Engineer: Which surface of the target, an HPr domain-containing protein from Paenibacillus, does this nanobody cover?

Analyst: Mainly the C-terminal helix and the neighboring N-terminal strand. Every structure and binding effect we discuss is a computational prediction, not a measurement.

Engineer: Here is the target: MKSHEFVIHSEVSRDDLIAVFQKATHFTSDIQIYFDHHFIEHAVDAKSLVGVMLVPVDSGTKIRIEAKGDDEEEALSFIIQLLEACK

And the starting nanobody, numbered sequentially rather than by an antibody scheme: QVQLVESGGGLVQAGGSLRLSCAASGSISKYNSMGWYRQAPGKERELVAAIPSGGYPLYADSVKGRFTISRDNAKNTVYLQMNSLKPEDTAVYYCNFLNFESSGSELGVSSYWGKGTPVTVSS

Computed backbone of the complex, before any changes:
Amino acid sequence: MKSHEFVIHSEVSRDDLIAVFQKATHFTSDIQIYFDHHFIEHAVDAKSLVGVMLVPVDSGTKIRIEAKGDDEEEALSFIIQLLEACK
Amino acid sequence: QVQLVESGGGLVQAGGSLRLSCAASGSISKYNSMGWYRQAPGKERELVAAIPSGGYPLYADSVKGRFTISRDNAKNTVYLQMNSLKPEDTAVYYCNFLNFESSGSELGVSSYWGKGTPVTVSS
């Protein structure tokens, strides 16, 4: 299992997140997004459009992305690359 | 530590072509990403194209079909072939390198930038 924390910046939109994580379906690893909402930790499947739509996109929101599987490092590094490109 | 050396910029007429190169050296991890950003006067820096070590390229919508990114993993060098250039492509082009490092279950990233190479497209 590999993990990365990302802080959502003001230039990241919900459409940006959806576009990033839709590409996660290329990988076989299980990919989960963790975030806090009203002091409760939530987890959503990054490969689920409905799941990704629930992720808050407010500036300063911290998300944790976990990948578990045979291609976990490739999957997570690819996702990080796309998130960094959103600025 | 990663060092970046850019080349290939210059002045060209609209409709012309240029090829940018960026060579990376130093502590290069197995998983990395190389790419190009550009910044025009008075505008924010924007992504042009990126290509991970696994070879799945990404393009900004404004350059799709005109620009092609490629890499030579043996030389740790990224190339940007820019065709059908427009005056709107005028900018300083910056090489970007993302180095991914594992530590236990954590995957970290370090970002490195070239000094920039100017591209001017005249009408």
């Amino acid at each position: 299992m590999k993990s990365h924390e990302f802080v959502i910046h003001s230039e990241v939109s919900r459409d940006d997140l959806i576009a990033v994580f839709q590409k996660a379906t290329h990988f076989t690893s299980d990919i989960q997004i963790y975030f806090d909402h009203h002091f409760i930790e939530h987890a959503v499947d990054a490969k689920s459009l409905v799941g990704v739509m629930l992720v808050p996109v407010d500036s300063g929101t911290k998300i944790r992305i976990e990948a578990k599987g045979d291609d976990e490092e490739e999957a997570l590094s690819f996702i990080i690359q796309l998130l960094e490109a959103c600025k | 530590q990663v060092q970046l050396v850019e080349s290939g910029g210059g002045l060209v007429q609209a409709g012309g072509s240029l090829r940018l190169s960026c060579a990376a050296s130093g502590s290069i991890s197995k998983y990395n990403s190389m790419g190009w950003y550009r910044q025009a006067p008075g505008k924010e820096r924007e992504l042009v194209a990126a290509i991970p070590s696994g070879g799945y390229p990404l393009y900004a919508d404004s350059v799709k079909g005109r620009f092609t990114i490629s890499r030579d993993n043996a030389k740790n060098t990224v190339y940007l072939q820019m065709n059908s250039l427009k005056p709107e492509d005028t900018a300083v082009y910056y090489c970007n390198f993302l180095n991914f490092e594992s530590s236990g279950s954590e995957l970290g990233v370090s970002s490195y930038w070239g000094k920039g190479t100017p591209v001017t497209v005249s009408s």

Each variant is compared with the baseline, the best design so far. What is your verdict on Leu58→Val in CDR2: a help, a hindrance or neither?

Analyst: A predicted help, so Val58 enters the baseline. Both side chains rest against the target's Leu82, so the contacts don't explain the gain. Valine keeps that nonpolar pairing with less bulk.

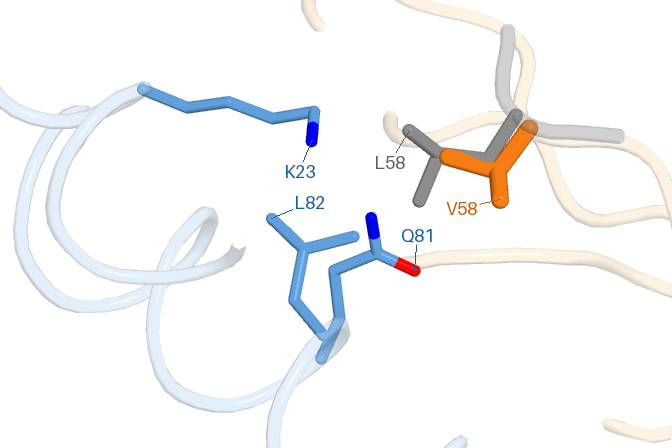
Leu58→Val near target Lys23, Gln81 and Leu82, with the old side chain gray, the new one orange and target residues blue. Each close-up shows one of several predicted models, with close polar atoms joined by dashes; the text goes by what most predictions agree on, which may be fewer bonds.

Engineer: Explain what Ala50→Val in CDR2 and Leu107→Arg in CDR3 do to binding.

Analyst: They severely impair predicted binding, leaving no reliable pose. Ala50 only grazes the target's Gln81, but Leu107 lies against its Glu73, Leu76, Ser77 and Ile80, with backbone hydrogen bonds to Ser3 and His4. Arginine's charge may suit that partly nonpolar site poorly, though Val50 could also be responsible.

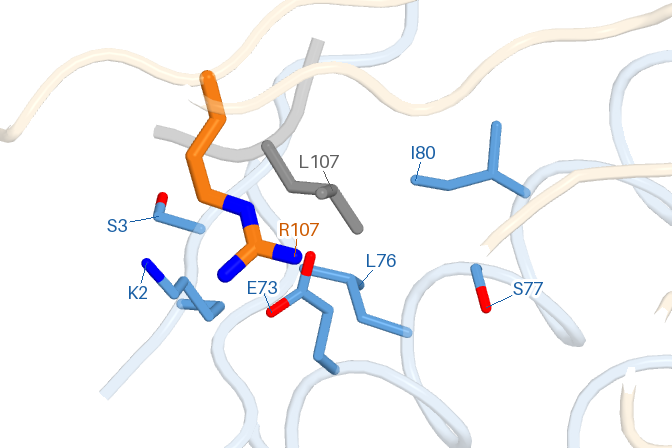
Leu107→Arg, overlaid on the earlier pose, with target Glu73, Leu76, Ser77 and Ile80.

Engineer: Claim: Tyr31→Pro in CDR1 with Gly104→Glu in CDR3 beats the baseline. Agree or disagree?

Analyst: Disagree; it is predicted to bind far worse. Tyr31 touches the target's Glu73 and Glu74, while proline keeps only Glu73. Glu104 loses glycine's backbone hydrogen bond to the target's Lys2, although the binder's Ser103 picks one up. Both substitutions restrict backbone freedom, which may strain the loops.

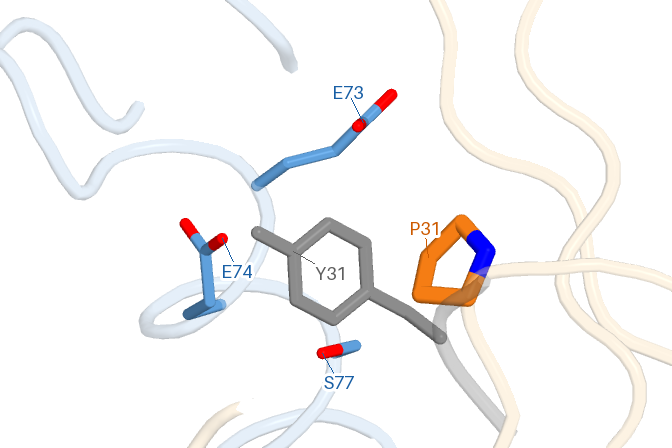
Tyr31→Pro with target Glu73, Glu74 and Ser77.

Engineer: Is binding preserved with Val58→Ile, Phe100→Pro and Leu107→Ile?

Analyst: No, it is sharply reduced in the prediction, with no dependable placement. In the baseline, CDR3's Phe100 covers the target's Ser77, Ile80 and Gln81, beside the patch under Leu107. Proline removes the aromatic ring and isoleucine branches close to the backbone, so that packing may suffer. Ile58's share is unknown.

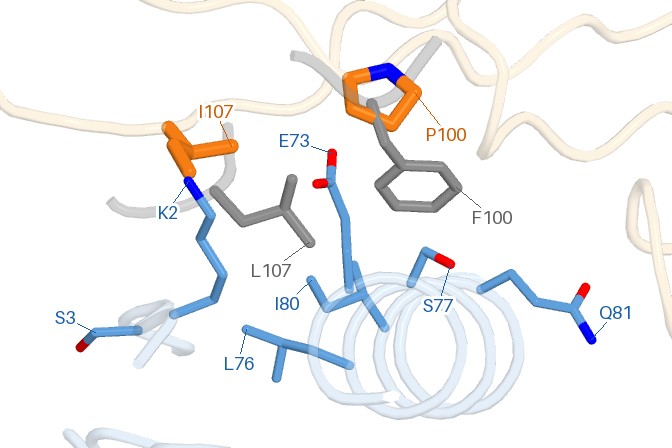
Leu107→Ile and Phe100→Pro, overlaid on the earlier pose, with target Leu76, Ser77, Ile80 and Gln81.

Engineer: Would Phe100→Leu alone make the binder better?

Analyst: Probably not; the prediction is far worse and finds no convincing pose. Leucine is hydrophobic too, so this design seems to depend on the ring's size or flat shape over the target's Ser77, Ile80 and Gln81.

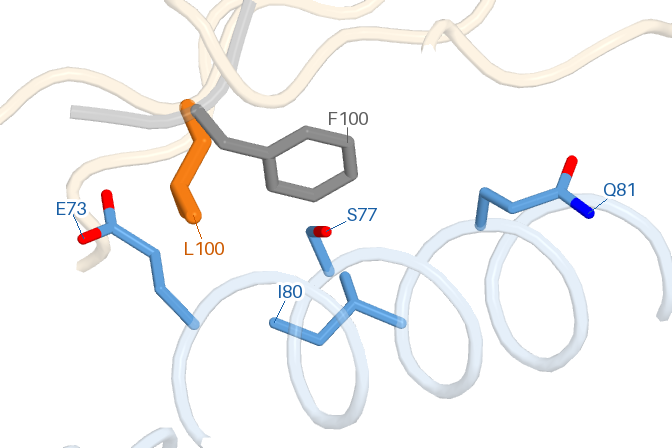
Phe100→Leu, overlaid on the earlier pose, with target Ser77, Ile80 and Gln81.

Engineer: With Val58→Asn and, in CDR3, Ser102→Asp, does it bind less or more avidly?

Analyst: Much less avidly, by prediction, and its position is unresolved. Asparagine puts a polar group where valine meets the target's Leu82. Ser102 hydrogen-bonds to the target's Lys2 and Glu73; aspartate could attract the first but repel the second. Either substitution might be responsible.

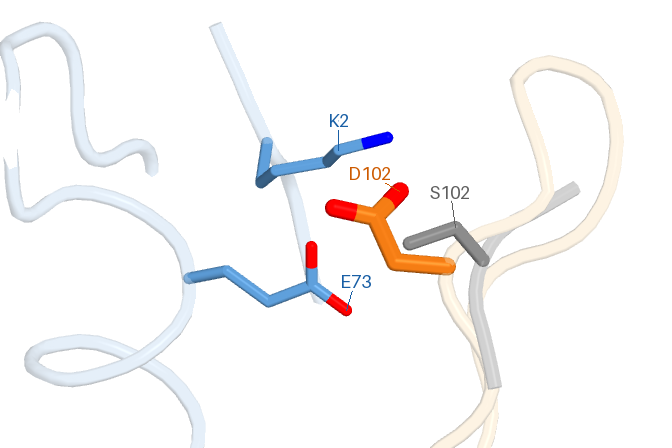
Ser102→Asp, overlaid on the earlier pose, with target Lys2 and Glu73.

Engineer: Your verdict on Pro52→Gln in CDR2 with Phe100→Ser?

Analyst: A predicted hindrance. Gln52 keeps proline's contact with the target's Phe78 and adds hydrogen bonds to its backbone and to Gln81. Ser100 bonds to Ser77 and Gln81 but gives up Ile80. Meanwhile the binder's Ser33 and Ser102 lose their bonds to Gln81 and Glu73. The new polar contacts apparently don't repay those losses.

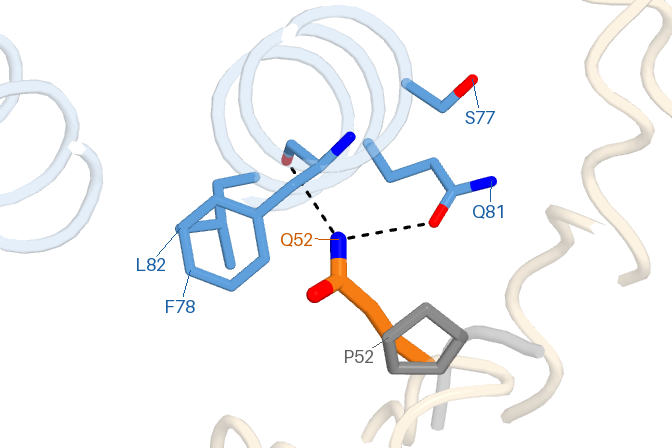
Pro52→Gln with target Phe78 and Gln81.

Engineer: What do Ser102→Gly and Glu106→Asp, both in CDR3, do?

Analyst: They greatly weaken modelled binding, and no credible pose emerges. Glycine removes the hydroxyl available to the target's Lys2 and Glu73 and loosens the loop. Glu106 only brushes the target's Ser3, but shortening it could matter too.

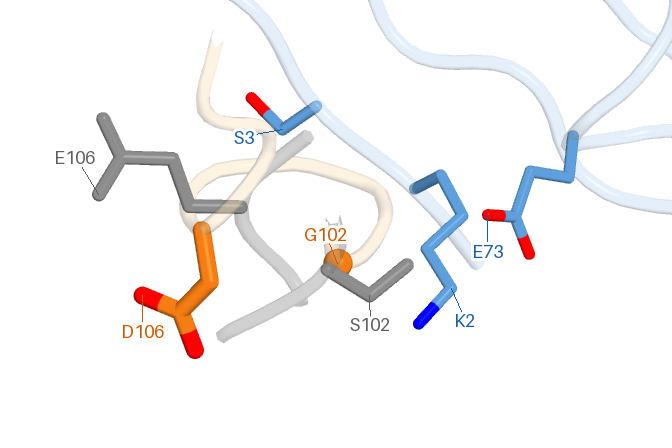
Ser102→Gly and Glu106→Asp, overlaid on the earlier pose, with target Lys2, Ser3 and Glu73.

Engineer: Claim: Pro52→Ser with CDR3's Ser105→Gln is a better binder. Agree?

Analyst: Agree, it is predicted to bind better, and both carry forward. Gln105 keeps the backbone pairing with the target's Ser3, and its longer side chain reaches Met1. Ser52 makes only slight contact with Phe78, where proline packed, and with Gln81. The added reach may help, but neither substitution can be credited separately.

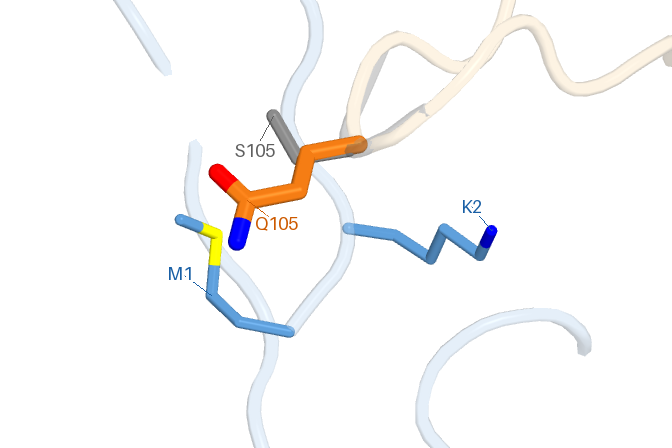
Ser105→Gln with target Met1 and Lys2.

Engineer: Is binding preserved with Gly54→His in CDR2 and Phe100→Val?

Analyst: No, predicted binding drops steeply. His54 hydrogen-bonds to the target's Glu74, which glycine hardly touches. Val100 keeps Ser77 but leaves Ile80 and Gln81, and the binder also loses contacts with Leu82 and Ala85. The gain near Glu74 may come at the expense of the helix's far end.

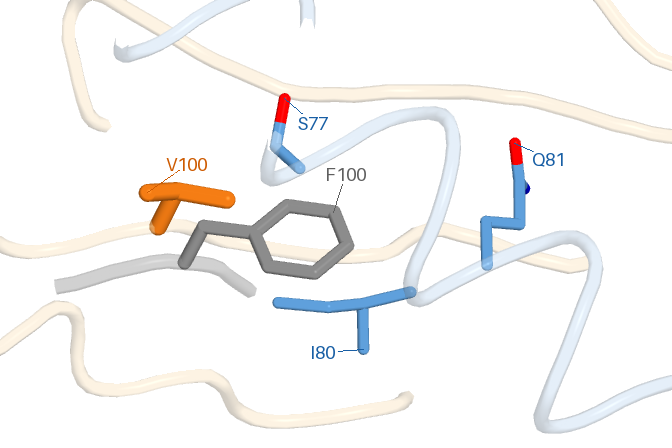
Phe100→Val with target Ser77, Ile80 and Gln81.

Engineer: Would Leu98→Phe, Phe100→Ile and Gly104→Thr, all in CDR3, improve it?

Analyst: Probably not; it looks far worse in the model. Phe98 adds the target's Ser77 and Ile80 to leucine's Gln81 and Glu84, while Ile100 keeps only Ser77. Thr104 retains the backbone bond to Lys2. Moving the ring seemingly doesn't compensate, and the binder's Ser33 loses its bond to Gln81.

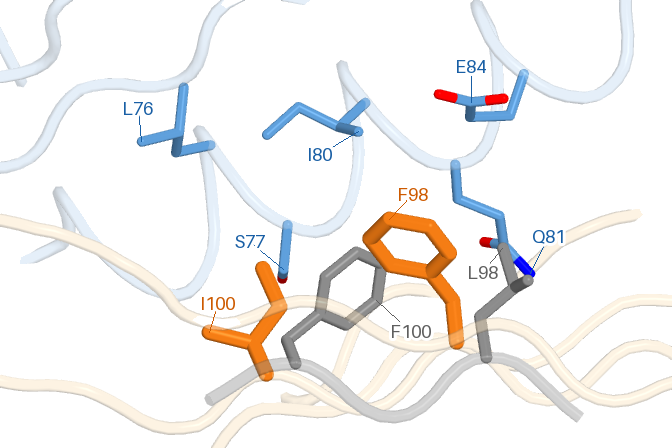
Leu98→Phe and Phe100→Ile with target Ser77, Ile80, Gln81 and Glu84.

Engineer: Less or more avidly with Ser102→Asp, Glu106→Val and Val109→Phe in CDR3?

Analyst: About equally, as computed, so the baseline stands. Asp102 replaces serine's hydrogen bonds with a salt bridge to the target's Lys2, but sits near the like-charged Glu73. Phe109 extends valine's Ile80 contact to His4 and Glu84, and position 106 still only skims Ser3. Gains and costs may cancel.

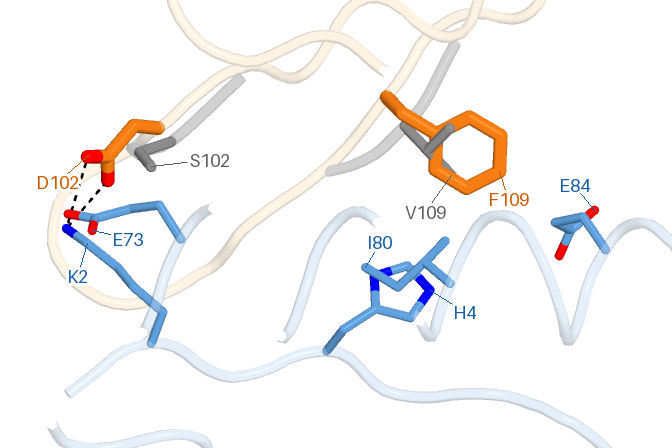
Val109→Phe and Ser102→Asp with target Lys2, His4, Glu73, Ile80 and Glu84.

Engineer: And Phe100→Leu on the present baseline: help, hindrance or neither?

Analyst: A predicted hindrance, though this time there is a pose. Leucine keeps the target's Ser77 but loses Ile80 and Gln81. The binder's Ser102 and Leu107 also let go of Glu73, suggesting that the change unsettles neighboring parts of CDR3.

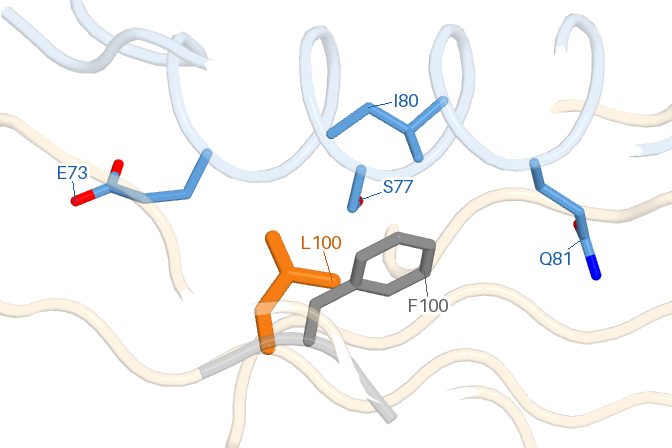
Phe100→Leu with target Glu73, Ser77, Ile80 and Gln81.

Engineer: Explain the effect of Gly54→Gln, Gly104→Pro and Gln105→Phe.

Analyst: They badly impair predicted binding, with no trustworthy pose. Baseline residues 104 and 105 make backbone hydrogen bonds to the target's Lys2 and Ser3. Proline is rigid and lacks a backbone NH, so it could disrupt that pairing. The added bulk at 54 and 105, near the target's Glu74 and Met1, may contribute.

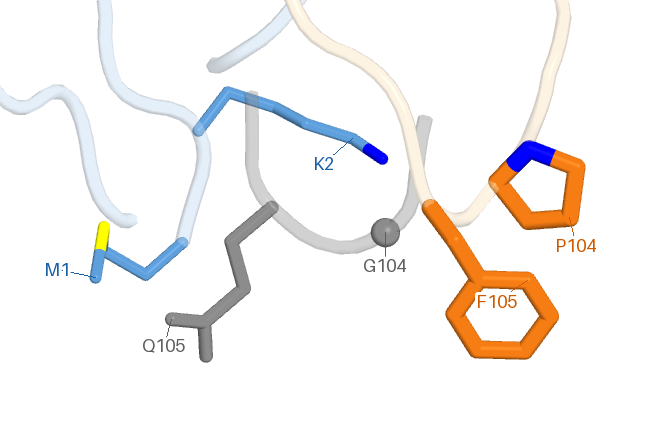
Gln105→Phe and Gly104→Pro, overlaid on the earlier pose, with target Met1 and Lys2.

Engineer: Claim: Met34→Tyr in CDR1 with Phe100→Val beats the baseline. Agree?

Analyst: Agree, predicted binding improves, and both are kept. Met34 has no steady contact, and tyrosine only grazes the target's Gln81. Val100 again keeps just Ser77, while the binder's Ala50 gains Phe78 and Ser52 bonds to Glu74. Those shifts also appear in weaker variants, so the contacts don't explain this result. Evidently the ring at 100 is dispensable in some settings.

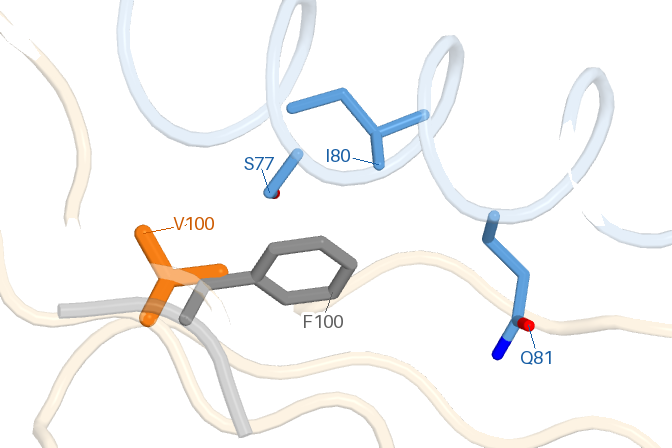
Phe100→Val with target Ser77, Ile80 and Gln81.

Engineer: Does Val58→Gln preserve binding?

Analyst: No, it is expected to fall greatly. Val58 now rests on the target's Lys23 and Phe78. Glutamine hydrogen-bonds to Lys23 and touches Leu82, but leaves Phe78. A compact nonpolar side chain appears to be worth more here than that bond.

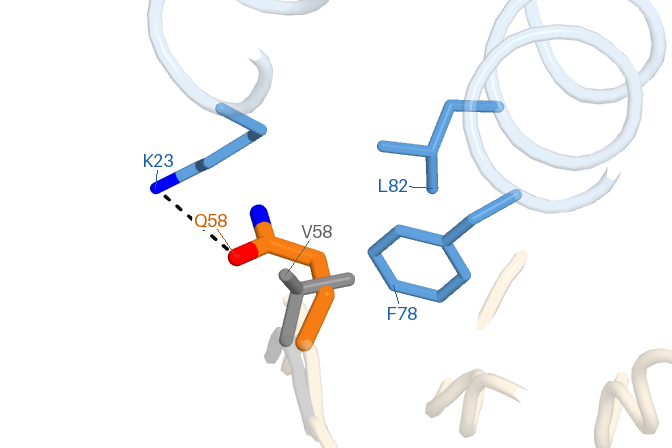
Val58→Gln with target Lys23, Phe78 and Leu82.

Engineer: Would Ser52→Phe make it better?

Analyst: Probably not; the prediction is far worse. Serine now touches the target's Phe78 and hydrogen-bonds to Glu74. Phenylalanine meets Phe78 and Gln81 but cannot make that bond. The binder's Ala50 and Tyr56 also lose Phe78 and Phe27 respectively, suggesting that the ring crowds CDR2.

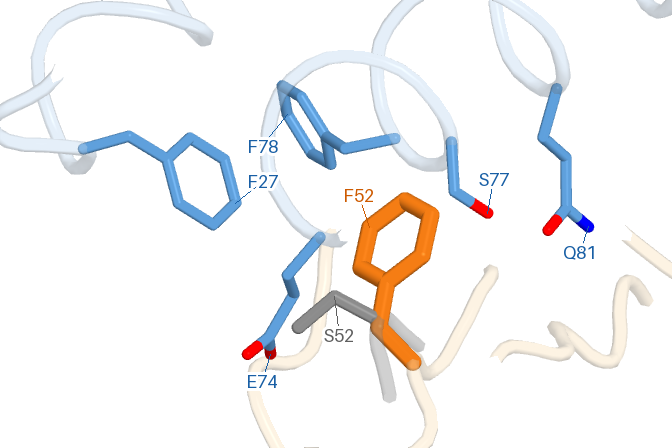
Ser52→Phe with target Phe27, Glu74, Phe78 and Gln81.

Engineer: Less or more avidly with Tyr31→Gly, Tyr34→Met and Leu107→Phe?

Analyst: More avidly, by prediction, making this the baseline. Gly31 trades side-chain packing on the target's Glu73 for a backbone hydrogen bond, and the binder's Ser33 gains Ser77 and Phe78. Restored Met34, like tyrosine, only brushes Gln81. Phe107 gives up leucine's contacts with Lys2 and Leu76 and its backbone pairing with Ser3. CDR1 may sit closer to the helix, but no substitution is isolated.

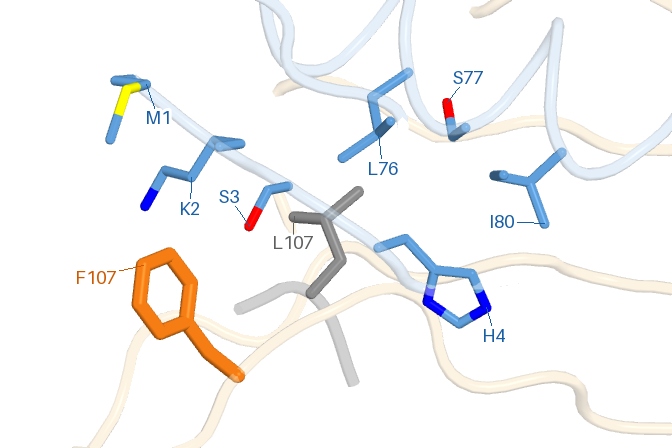
Leu107→Phe with target Lys2, Ser3 and Leu76.

Engineer: Your verdict on Ile51→Tyr in CDR2?

Analyst: A large predicted hindrance, with no settled pose. Ile51 hardly touches the target's Phe78, so lost contact explains little. This position usually faces into a nanobody's core, where tyrosine might distort CDR2.

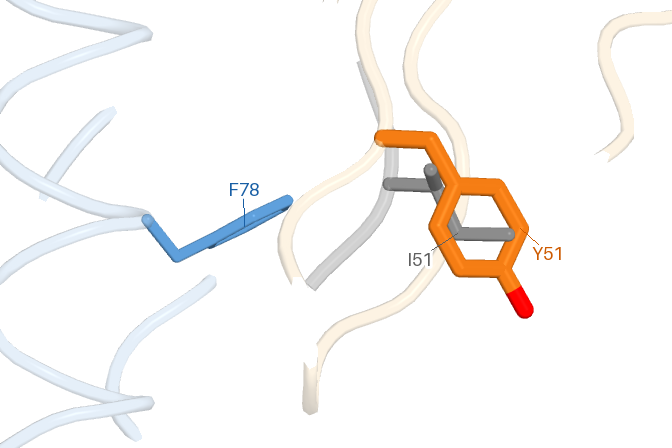
Ile51→Tyr, overlaid on the earlier pose, with target Phe78.

Engineer: Which design comes out best overall?

Analyst: The one carrying Tyr31→Gly, Pro52→Ser, Leu58→Val, Phe100→Val, Ser105→Gln and Leu107→Phe. It is predicted to bind far better than the start, with a confidently modelled interface.

Its sequence is: QVQLVESGGGLVQAGGSLRLSCAASGSISKGNSMGWYRQAPGKERELVAAISSGGYPVYADSVKGRFTISRDNAKNTVYLQMNSLKPEDTAVYYCNFLNVESSGQEFGVSSYWGKGTPVTVSS

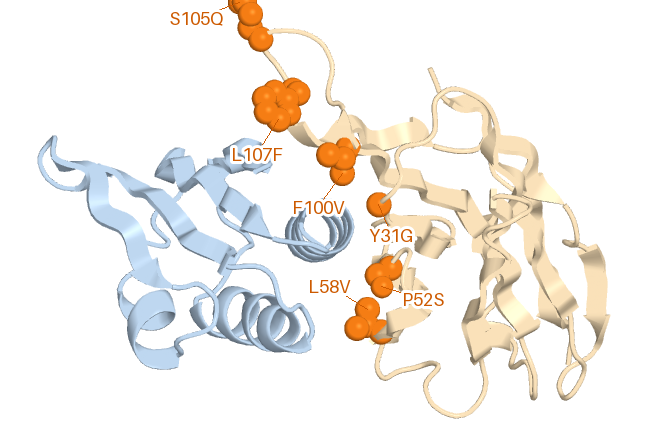
The final complex, with the target pale blue, the binder pale orange and side chains that differ from the start as orange spheres.

Engineer: So what does this target want from a binder?

Analyst: The predictions favor small residues along its C-terminal helix. The binder's Gly31 and Gly54 make backbone hydrogen bonds to the target's Glu73 and Glu74, Ser52 bonds to Glu74, and Ser33 to Ser77 and Gln81. Framework Tyr37 also bonds to Gln81.

They favor nonpolar cover around those bonds: the binder's Tyr56 and compact Val58 on the target's Lys23 and Phe78, Leu98 on Ile80 and Gln81, and Val109 on His4, Leu76, Ser77 and Ile80. Position 100 depends on its surroundings. Leucine fares worse than phenylalanine, yet valine serves in the final design, against the target's Lys2 and Glu73.

The predictions argue against bulky aromatics at binder positions 51 and 52, glutamine at 58 and, less certainly, new prolines in the loops. An added hydrogen bond tends not to pay when nonpolar packing is lost with it.